Substitutions in an antibody Fv directed at a cation transporter

The target was a cation transporter, with the sequence: MRITLEELRASNDLVIDLLEIISLEGQHYMARLTLDGRELLLSDKRGITSLFRSSWEIQDTLATFRVRETQVVHPSAYHEMVGMEPAEIEPMRIRIQREKS

The starting Fv, numbered sequentially along each chain, was: VH: QVQLVQSGAEVKKPGASVKVSCKASGYTFTDYFMNWMRQAPGQGLEWMGWIFPEYGVTTYADKFQGRVTFTLDTSISTAYMELSRLRSDDTAVYYCARAVYIEGEYIIDKWGQGTLVTVSS VL: DVVMTQSPLSLPVTLGQPASISCRSSQSLVFLGGKILLHWYLQKPGQSPQLLIYLASYRFWGVPDRFSGSGSGTDFTLKISRVEAEDVGVYYCMQTLRNPDTFGQGTKLEIK

Predicted starting complex, target first:
């Protein structure tokens, strides 16, 4: 359910199938990684979620890894405003263009 | 000590929705993943997904994607699972279960008592 | 999906005798750093599941030392050195390497 940068760096041939940059309230972001079908929250050694100030900070932190796809995910706030059932509202996902280098 | 107390049994008709609650006590609710499983009568266990309560981030098993929603009320340390468009094969005991951080991994260590949901016409 | 196959599905045992339950996964459960993402649960009659073994071989707190787990890759075994009456129930192996997390079919342990 969680992974640390140290665990990621311990593998030489790691490929991240999906990087989800999840937008949180208060200008914070967190990263969810999909590794071989396992979804993992990027955390520190204590299991505390790593928080970032921008999507670019997450991308820079993970720049040394091979990432097949990156998305920015904005959880819907609509059900907070009108009390709709969350199952009727999906998160907004924006695919980030891969770097060419 | 650590307790997960679920809402009572429910009987539903096909096409309806059900919302099961799971009230946590004895630990800091927002620090631990909450998982949801189900068990059809006389059958094995099936994982439905998890929610991380601090940020409301969810992961669903593909089988339930689009029908299941996990939500929270952190003010009362309660997790919810809602399953829509119910079918007779959704008849099962539904469990919440928390995961603790052990040896660099989250491990499910405590389960709620279960909630029987019966779907019949 | 990772398919988890348990054998036997029904396990009648005489009190005081050993018991062994096999679990096989359709793919390796070894994750980064050599962690083995396989766990064992016991569901006693009328109860919720309880954790016995995590990460293939570690006993959870309060689990008697007559329970042991072993295996690697795709083949795993839960052993009970001497079966007691309180060990009756259904045993499940669980993998957490890949979404969806999956369970074996269960092994029902009964006293003869």
């Amino acid at each position: 359910m969680r992974i640390t940068l140290e665990e990621l760096r311990a593998s030489n041939d790691l490929v991240i199938d999906l990087l989800e940059i999840i937008s949180l309230e208060g200008q914070h972001y967190m990263a969810r990684l999909t590794l071989d079908g396992r979804e993992l929250l990027l955390s520190d050694k204590r299991g505390i979620t790593s928080l970032f100030r921008s999507s670019w900070e997450i991308q820079d932190t993970l720049a040394t890894f091979r990432v097949r796809e990156t998305q920015v995910v904005h959880p819907s706030a609509y059900h907070e405003m009108v009390g709709m059932e969350p199952a009727e509202i999906e998160p907004m996902r924006i695919r980030i263009q891969r770097e060419k280098s | 000590q650590v307790q997960l107390v679920q809402s009572g049994a429910e009987v539903k008709k096909p096409g309806a929705s059900v919302k099961v609650s799971c009230k946590a006590s004895g630990y800091t609710f927002t620090d631990y993943f909450m998982n949801w499983m189900r068990q059809a009568p006389g059958q094995g266990l099936e994982w439905m997904g998890w929610i991380f309560p601090e940020y409301g981030v969810t992961t669903y098993a593909d089988k339930f994607q689009g029908r299941v929603t996990f939500t929270l009320d952190t003010s009362i340390s309660t997790a919810y699972m809602e399953l829509s468009r119910l079918r007779s094969d959704d008849t099962a005991v539904y469990y919440c279960a928390r995961a603790v951080y052990i040896e660099g991994e989250y491990i499910i260590d405590k389960w709620g008592q279960g909630t029987l949901v019966t779907v019949s016409s | 999906d990772v398919v988890m196959t348990q054998s036997p599905l029904s396990l009648p045992v005489t009190l005081g005798q050993p018991a062994s339950i096999s679990c096989r996964s359709s793919q390796s459960l070894v994750f980064l750093g050599g962690k083995i993402l396989l766990h064992w649960y016991l569901q006693k009659p009328g109860q919720s599941p309880q954790l016995l073994i995590y990460l293939a071989s570690y006993r959870f707190w309060g689990v008697p030392d007559r329970f042991s787990g072993s295996g690697s890759g795709t083949d795993f075994t839960l052993k009970i050195s001497r079966v007691e009456a309180e060990d009756v129930g259904v045993y499940y192996c669980m993998q957490t390497l890949r979404n969806p997390d999956t369970f074996g079919q269960g092994t029902k342990l009964e006293i003869k």

All structures and effects on binding reported here were computed, not measured.

The first candidate combined heavy-chain F52I with light-chain N99S. Heavy-chain F52 lay against target R2 and L41, and light-chain N99 shared a backbone hydrogen bond with target G37. Predicted affinity fell sharply, and the starting design remained the current lead. The variant could not be placed reliably on the target. Loss of the flat aromatic face was a plausible cause, but neither substitution was tested alone.

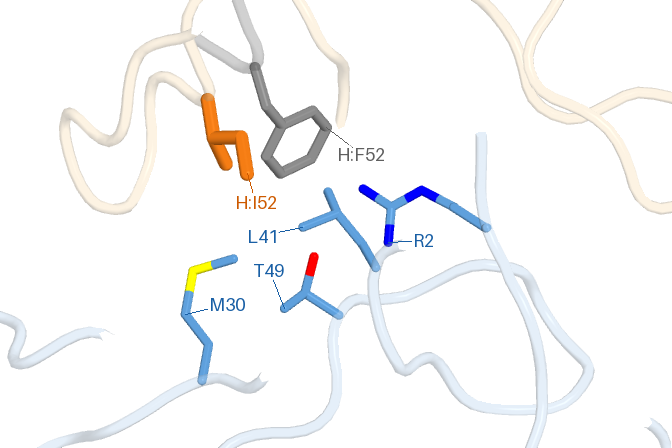
Heavy-chain F52I, with the old side chain in gray, the new one in orange, and target R2, M30, L41 and T49 in blue. Throughout, dashed lines are the polar contacts of just the one model drawn; the text follows the consensus of the predictions, so the two can differ.

Heavy-chain W50D replaced a tryptophan that rested on target M1 and L41. With it applied, binding was expected to be greatly reduced. No dependable bound arrangement emerged, probably because a small, charged aspartate could not cover these nonpolar side chains and would be costly to bury.

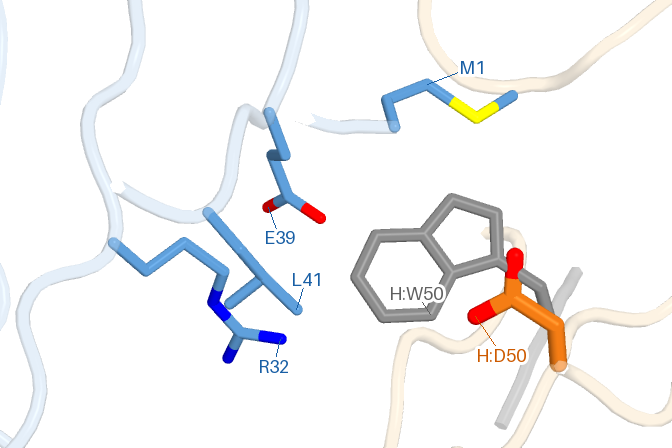
Heavy-chain W50D with target M1, R32, E39 and L41.

Heavy-chain F33D/Y101D changed two aromatic residues, the first in contact with target M1, R2 and L41 and the second with target G47. Modelled affinity dropped steeply. The position of the Fv became uncertain. Placing a charge against target M1 and L41 may again have been harmful, although either substitution could have contributed.

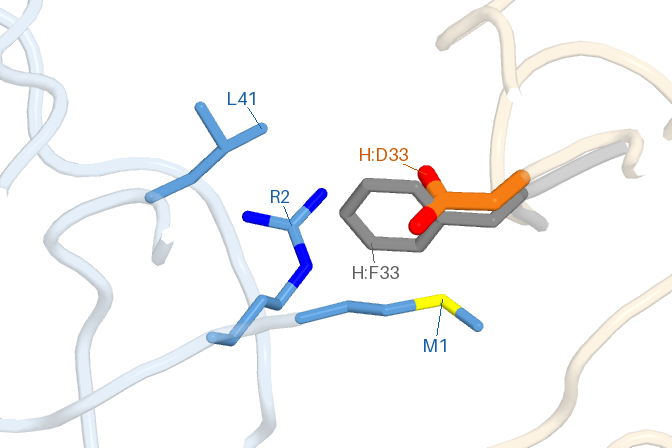
Heavy-chain F33D, overlaid on the earlier design's pose, with target M1, R2 and L41.

In light-chain F31I/R98L, the original phenylalanine sat among target I3, L35, R38 and L40, while the arginine touched target D36 and hydrogen-bonded to its backbone. Predicted binding worsened markedly, and the complex could not be modelled with confidence. The aliphatic replacements offered neither a broad ring nor a side-chain hydrogen-bond donor, and either loss may have mattered.

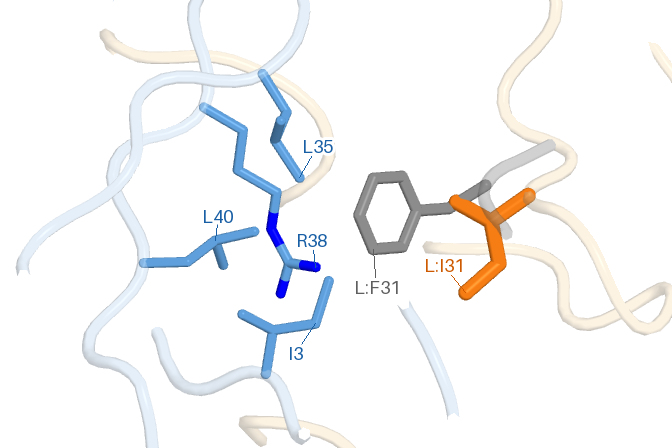
Light-chain F31I, overlaid on the earlier design's pose, with target I3, L35, R38 and L40.

Light-chain D101Y altered a CDR-L3 aspartate that had no consistent contact with the target. The substitution was predicted to stabilize the complex, and this candidate became the current lead. The tyrosine only grazed target M1 and E39, while light-chain N99 gained contact with that glutamate. Removing a negative charge near an acidic residue and a methionine may have mattered more than the added packing.

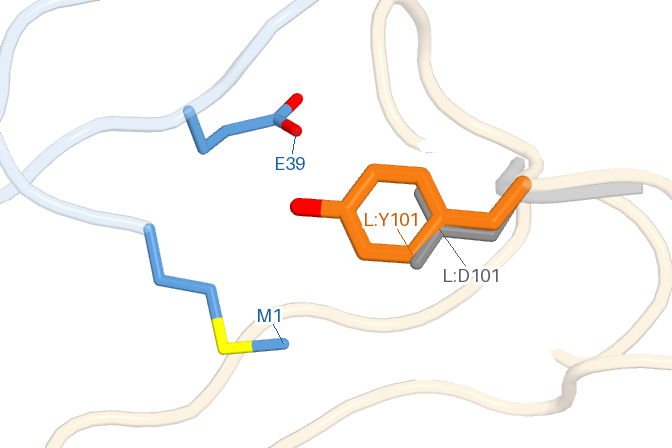
Light-chain D101Y with target M1 and E39.

Heavy-chain Y101D/Y106F changed two CDR-H3 tyrosines. In the current lead, the first contacted target R2, R46 and G47 and hydrogen-bonded to R2 and the K45 backbone. The second lay on target M1 and R2 and hydrogen-bonded to the G47 backbone. Once both were replaced, the computed interaction was weakened, and the pair was discarded. The aspartate scarcely reached target G47, and the phenylalanine kept its packing without the hydrogen bond. Contacts with target A87 and L14 were also lost elsewhere. The local losses were greater at heavy-chain 101, but its effect was not isolated.

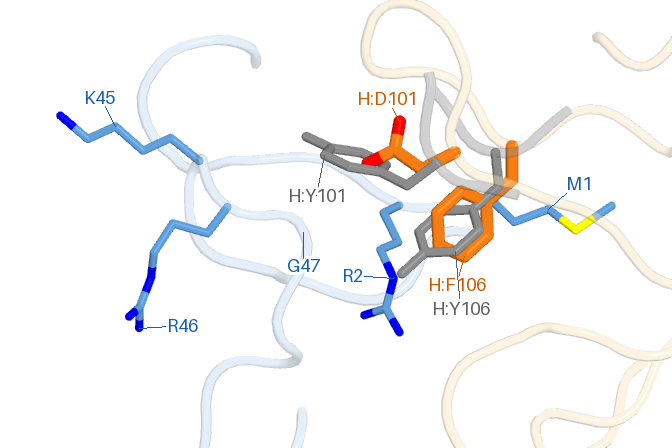
Heavy-chain Y101D/Y106F with target M1, R2, K45, R46 and G47.

Heavy-chain Y106D replaced only the tyrosine that contacted target M1, R2 and the G47 backbone. Predicted affinity rose substantially, making this candidate the current lead. The aspartate stayed against target M1 and R2, hydrogen-bonded to their backbones and formed a salt bridge with R2. The backbone of heavy-chain D31 also gained a hydrogen bond to that arginine, although heavy-chain E105 now lay near the like-charged target E7. Either charge complementarity or relief of crowding at the target's N-terminus could have explained the gain.

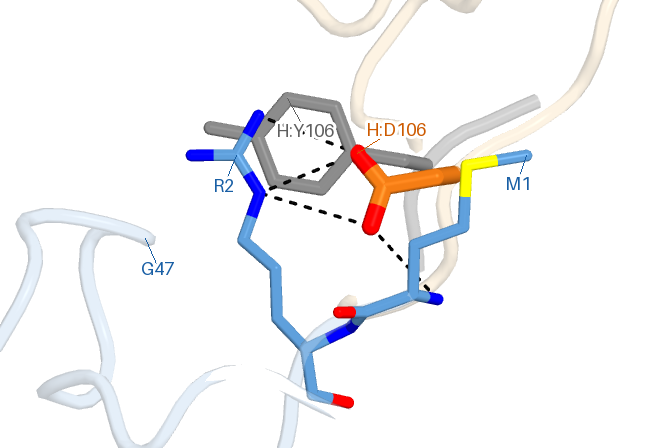
Heavy-chain Y106D with target M1, R2 and G47.

Light-chain G33L added a side chain at a CDR-L1 position with no persistent target contact. With it applied, predicted binding was maintained, and the current lead was kept. The leucine reached target E7 and A10, but a charged side chain and a small alanine probably offered little nonpolar surface to bury.

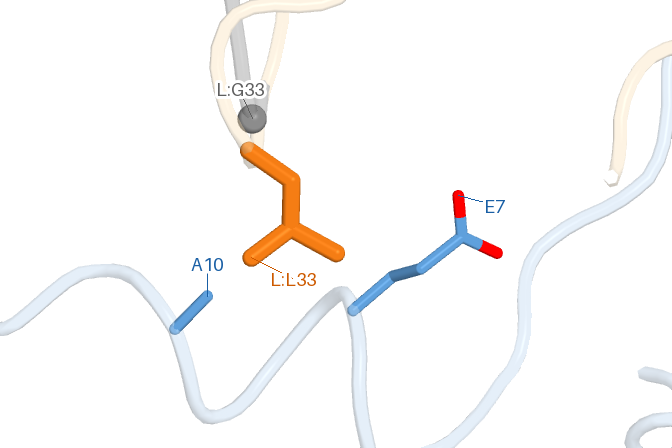
Light-chain G33L with target E7 and A10.

Heavy-chain D31Q changed the CDR-H1 residue whose backbone hydrogen-bonded to target R2. Modelled affinity was preserved, and the substitution was not carried forward. Glutamine made the same bond, consistent with an interaction that did not rely on the side chain.

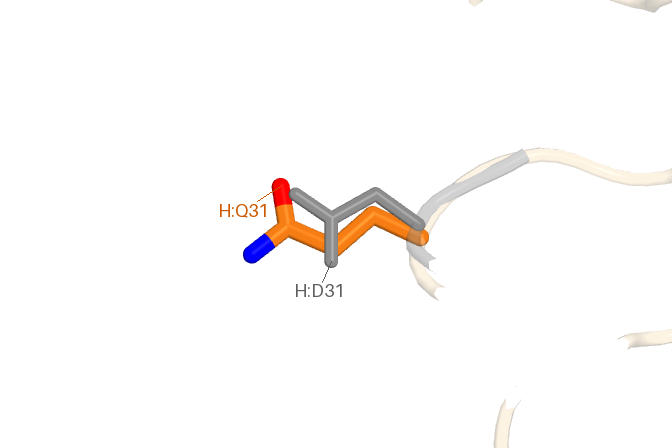
Close-up of heavy-chain D31Q.

Heavy-chain Y55H replaced a CDR-H2 tyrosine lying across target L24, M30, T49 and L51. Computed binding held, leaving the current lead in place. Histidine lost target L51, kept the other contacts and added a hydrogen bond to target T49, which may have offset the smaller ring.

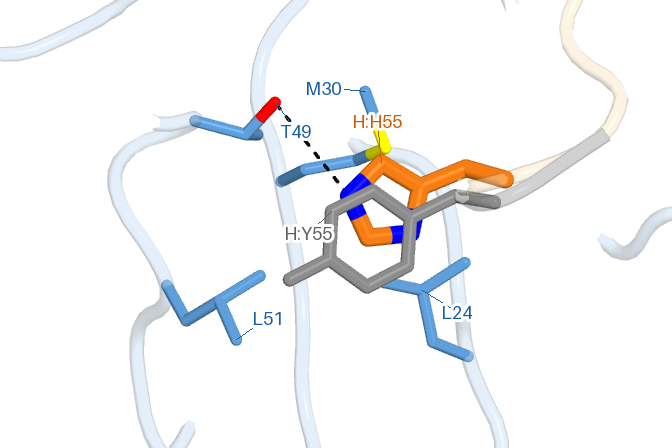
Heavy-chain Y55H with target L24, M30, T49 and L51.

Light-chain T96D/L97V altered neighbors in CDR-L3. The threonine made a backbone hydrogen bond to target R38, and the leucine lightly touched target G37 and R38. The pair stabilized the modelled complex and was adopted into the current lead. Aspartate kept the backbone bond, valine only brushed target R38, and light-chain R98 lost its packing against target D36. These contacts did not explain the gain. A negative charge near target R38 might have helped, but neither substitution could be credited alone.

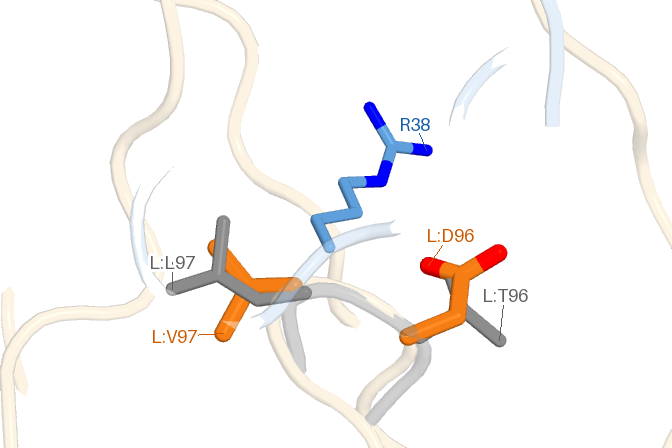
Light-chain T96D/L97V with target R38.

Heavy-chain D106S removed the aspartate that contacted target M1 and held target R2 through a salt bridge and a hydrogen bond to its backbone. The predicted interaction remained about as strong as in the current lead, which was retained. Serine contacted only target M1. Heavy-chain D31 lost its bond to target R2 and heavy-chain I108 its contact with target M1, while heavy-chain F52 gained contact with target R2. The salt bridge thus appeared dispensable, suggesting that small size was the main advantage here.

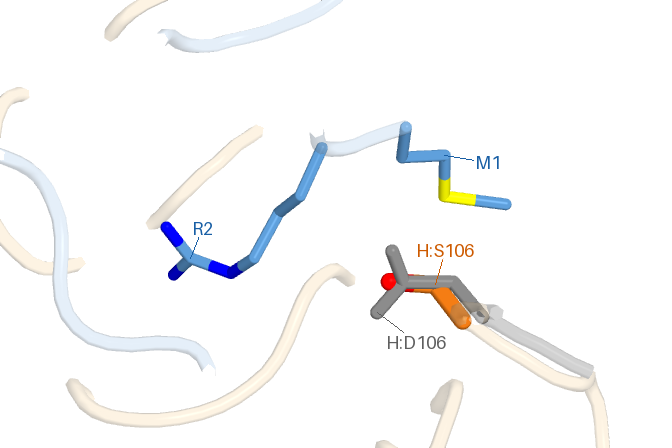
Heavy-chain D106S with target M1 and R2.

Light-chain L32V shortened a CDR-L1 side chain that rested on target L14. Predicted affinity stayed about the same, and leucine was kept. Valine made only marginal contact with target E7 and L14, so close packing at this position probably contributed little.

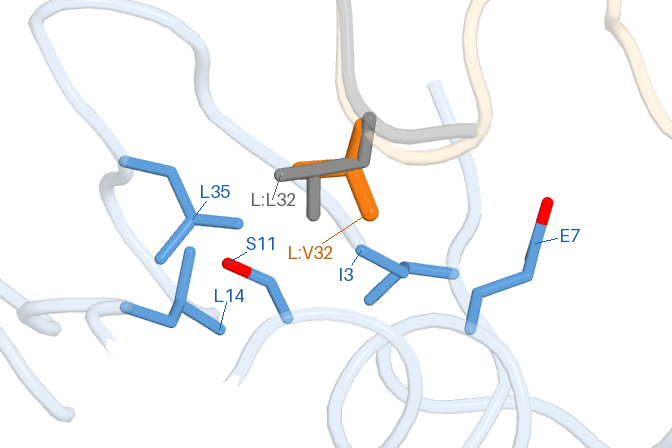
Light-chain L32V with target I3, E7, S11, L14 and L35.

Heavy-chain D106Y put tyrosine back in place of the aspartate engaging target M1 and R2. With it applied, computed binding was greatly reduced, and the candidate was dropped. Tyrosine contacted both residues and recovered its bond to the target G47 backbone, but the salt bridge and the bond from heavy-chain D31 to target R2 disappeared. Because serine had lost these too without penalty, the bulk of the ring was the likelier cause.

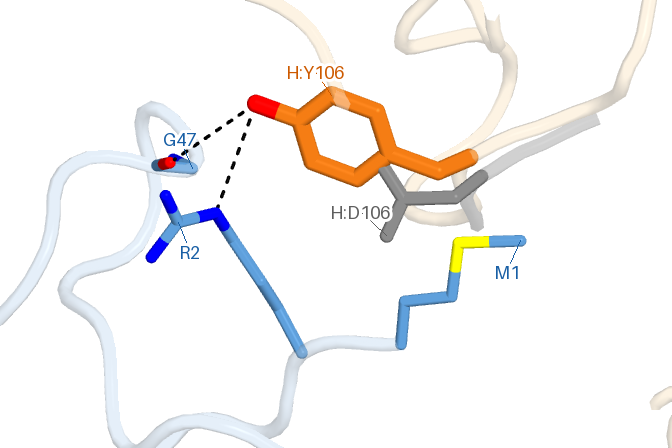
Heavy-chain D106Y with target M1, R2 and G47.

Heavy-chain Y101T was paired with light-chain L37Y. The original tyrosine lay against target R2, R46 and G47, and the leucine against target R38. Modelled affinity fell far below that of the current lead. Threonine made no stable contact, whereas the new tyrosine still touched target R38. Salt bridges from heavy-chain E105 to target R38 and from light-chain K35 to target E7 were lost, as was contact between heavy-chain V57 and target R32. Shorter reach at one site, added bulk at the other, or both may have been responsible.

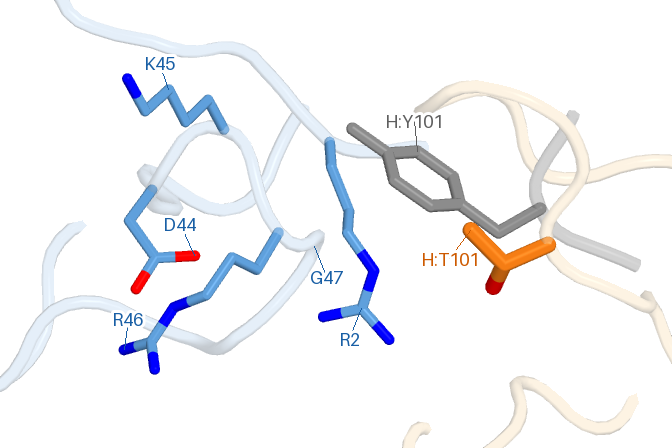
Heavy-chain Y101T with target R2, D44, K45, R46 and G47.

Heavy-chain Y101M changed only the tyrosine on target R2, R46 and G47. Predicted binding held, and the current lead was unchanged. Methionine retained target R46 and G47, although neither it nor heavy-chain D106 now packed against target R2. A long side chain therefore seemed sufficient without an aromatic ring.

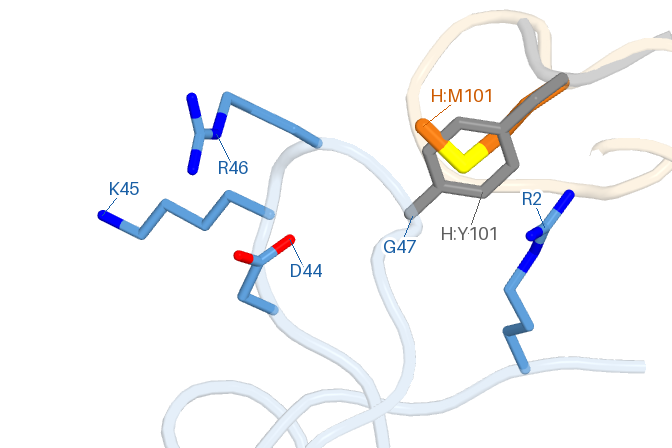
Heavy-chain Y101M with target R2, D44, K45, R46 and G47.

Heavy-chain I108F was combined with light-chain Y101F. The isoleucine lay against target M1, which the tyrosine only just reached. The pair left the predicted stability of the complex essentially unchanged and was not adopted. Light-chain F101 and heavy-chain N35 now packed against target M1, while heavy-chain F108 merely grazed it and heavy-chain A99 lost contact. Packing around the methionine appeared to have been redistributed without net benefit.

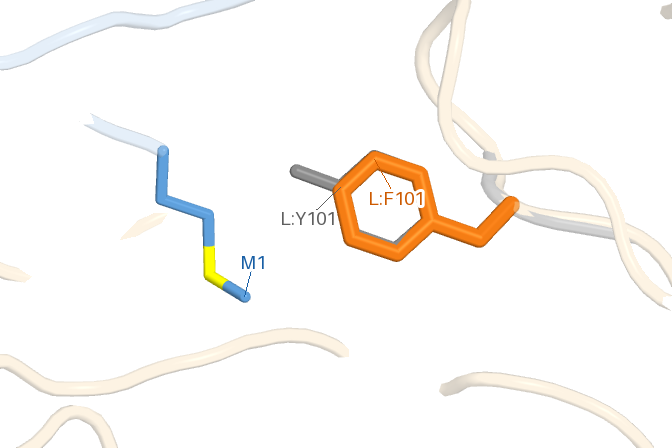
Light-chain Y101F with target M1.

The best design carried heavy-chain Y106D and light-chain T96D/L97V/D101Y. It was predicted to bind far better than the starting Fv, and its interface was modelled with confidence.

Its sequence was: VH: QVQLVQSGAEVKKPGASVKVSCKASGYTFTDYFMNWMRQAPGQGLEWMGWIFPEYGVTTYADKFQGRVTFTLDTSISTAYMELSRLRSDDTAVYYCARAVYIEGEDIIDKWGQGTLVTVSS VL: DVVMTQSPLSLPVTLGQPASISCRSSQSLVFLGGKILLHWYLQKPGQSPQLLIYLASYRFWGVPDRFSGSGSGTDFTLKISRVEAEDVGVYYCMQDVRNPYTFGQGTKLEIK

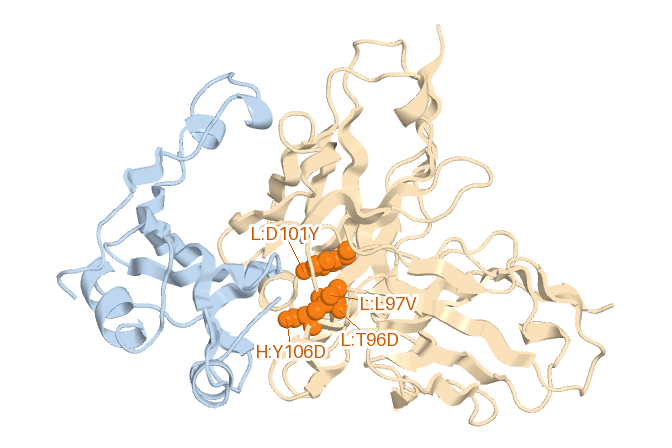
The final complex, with the target in pale blue, the Fv in pale orange and side chains that differ from the start as orange spheres.

Overall, the predictions favored a binder that enclosed target M1, R2 and L41 without crowding them. This meant aromatic residues at heavy-chain 33, 50 and 52, although only position 50 was tested alone, and a small polar residue, aspartate or serine, at heavy-chain 106. Heavy-chain 101 suited tyrosine or methionine, both long enough to reach target R46 and G47, and light-chain 101 suited an uncharged aromatic ring. Around target D36 to L40, the favored combination was light-chain F31, L37, D96, V97, R98 and N99, on the evidence of paired substitutions only. Heavy-chain 31 and 55 and light-chain 32 and 33 tolerated the changes tried. The predictions argued against tyrosine at heavy-chain 106, aspartate at light-chain 101 or in place of the rings covering target L41, and, less certainly, short polar side chains at heavy-chain 101.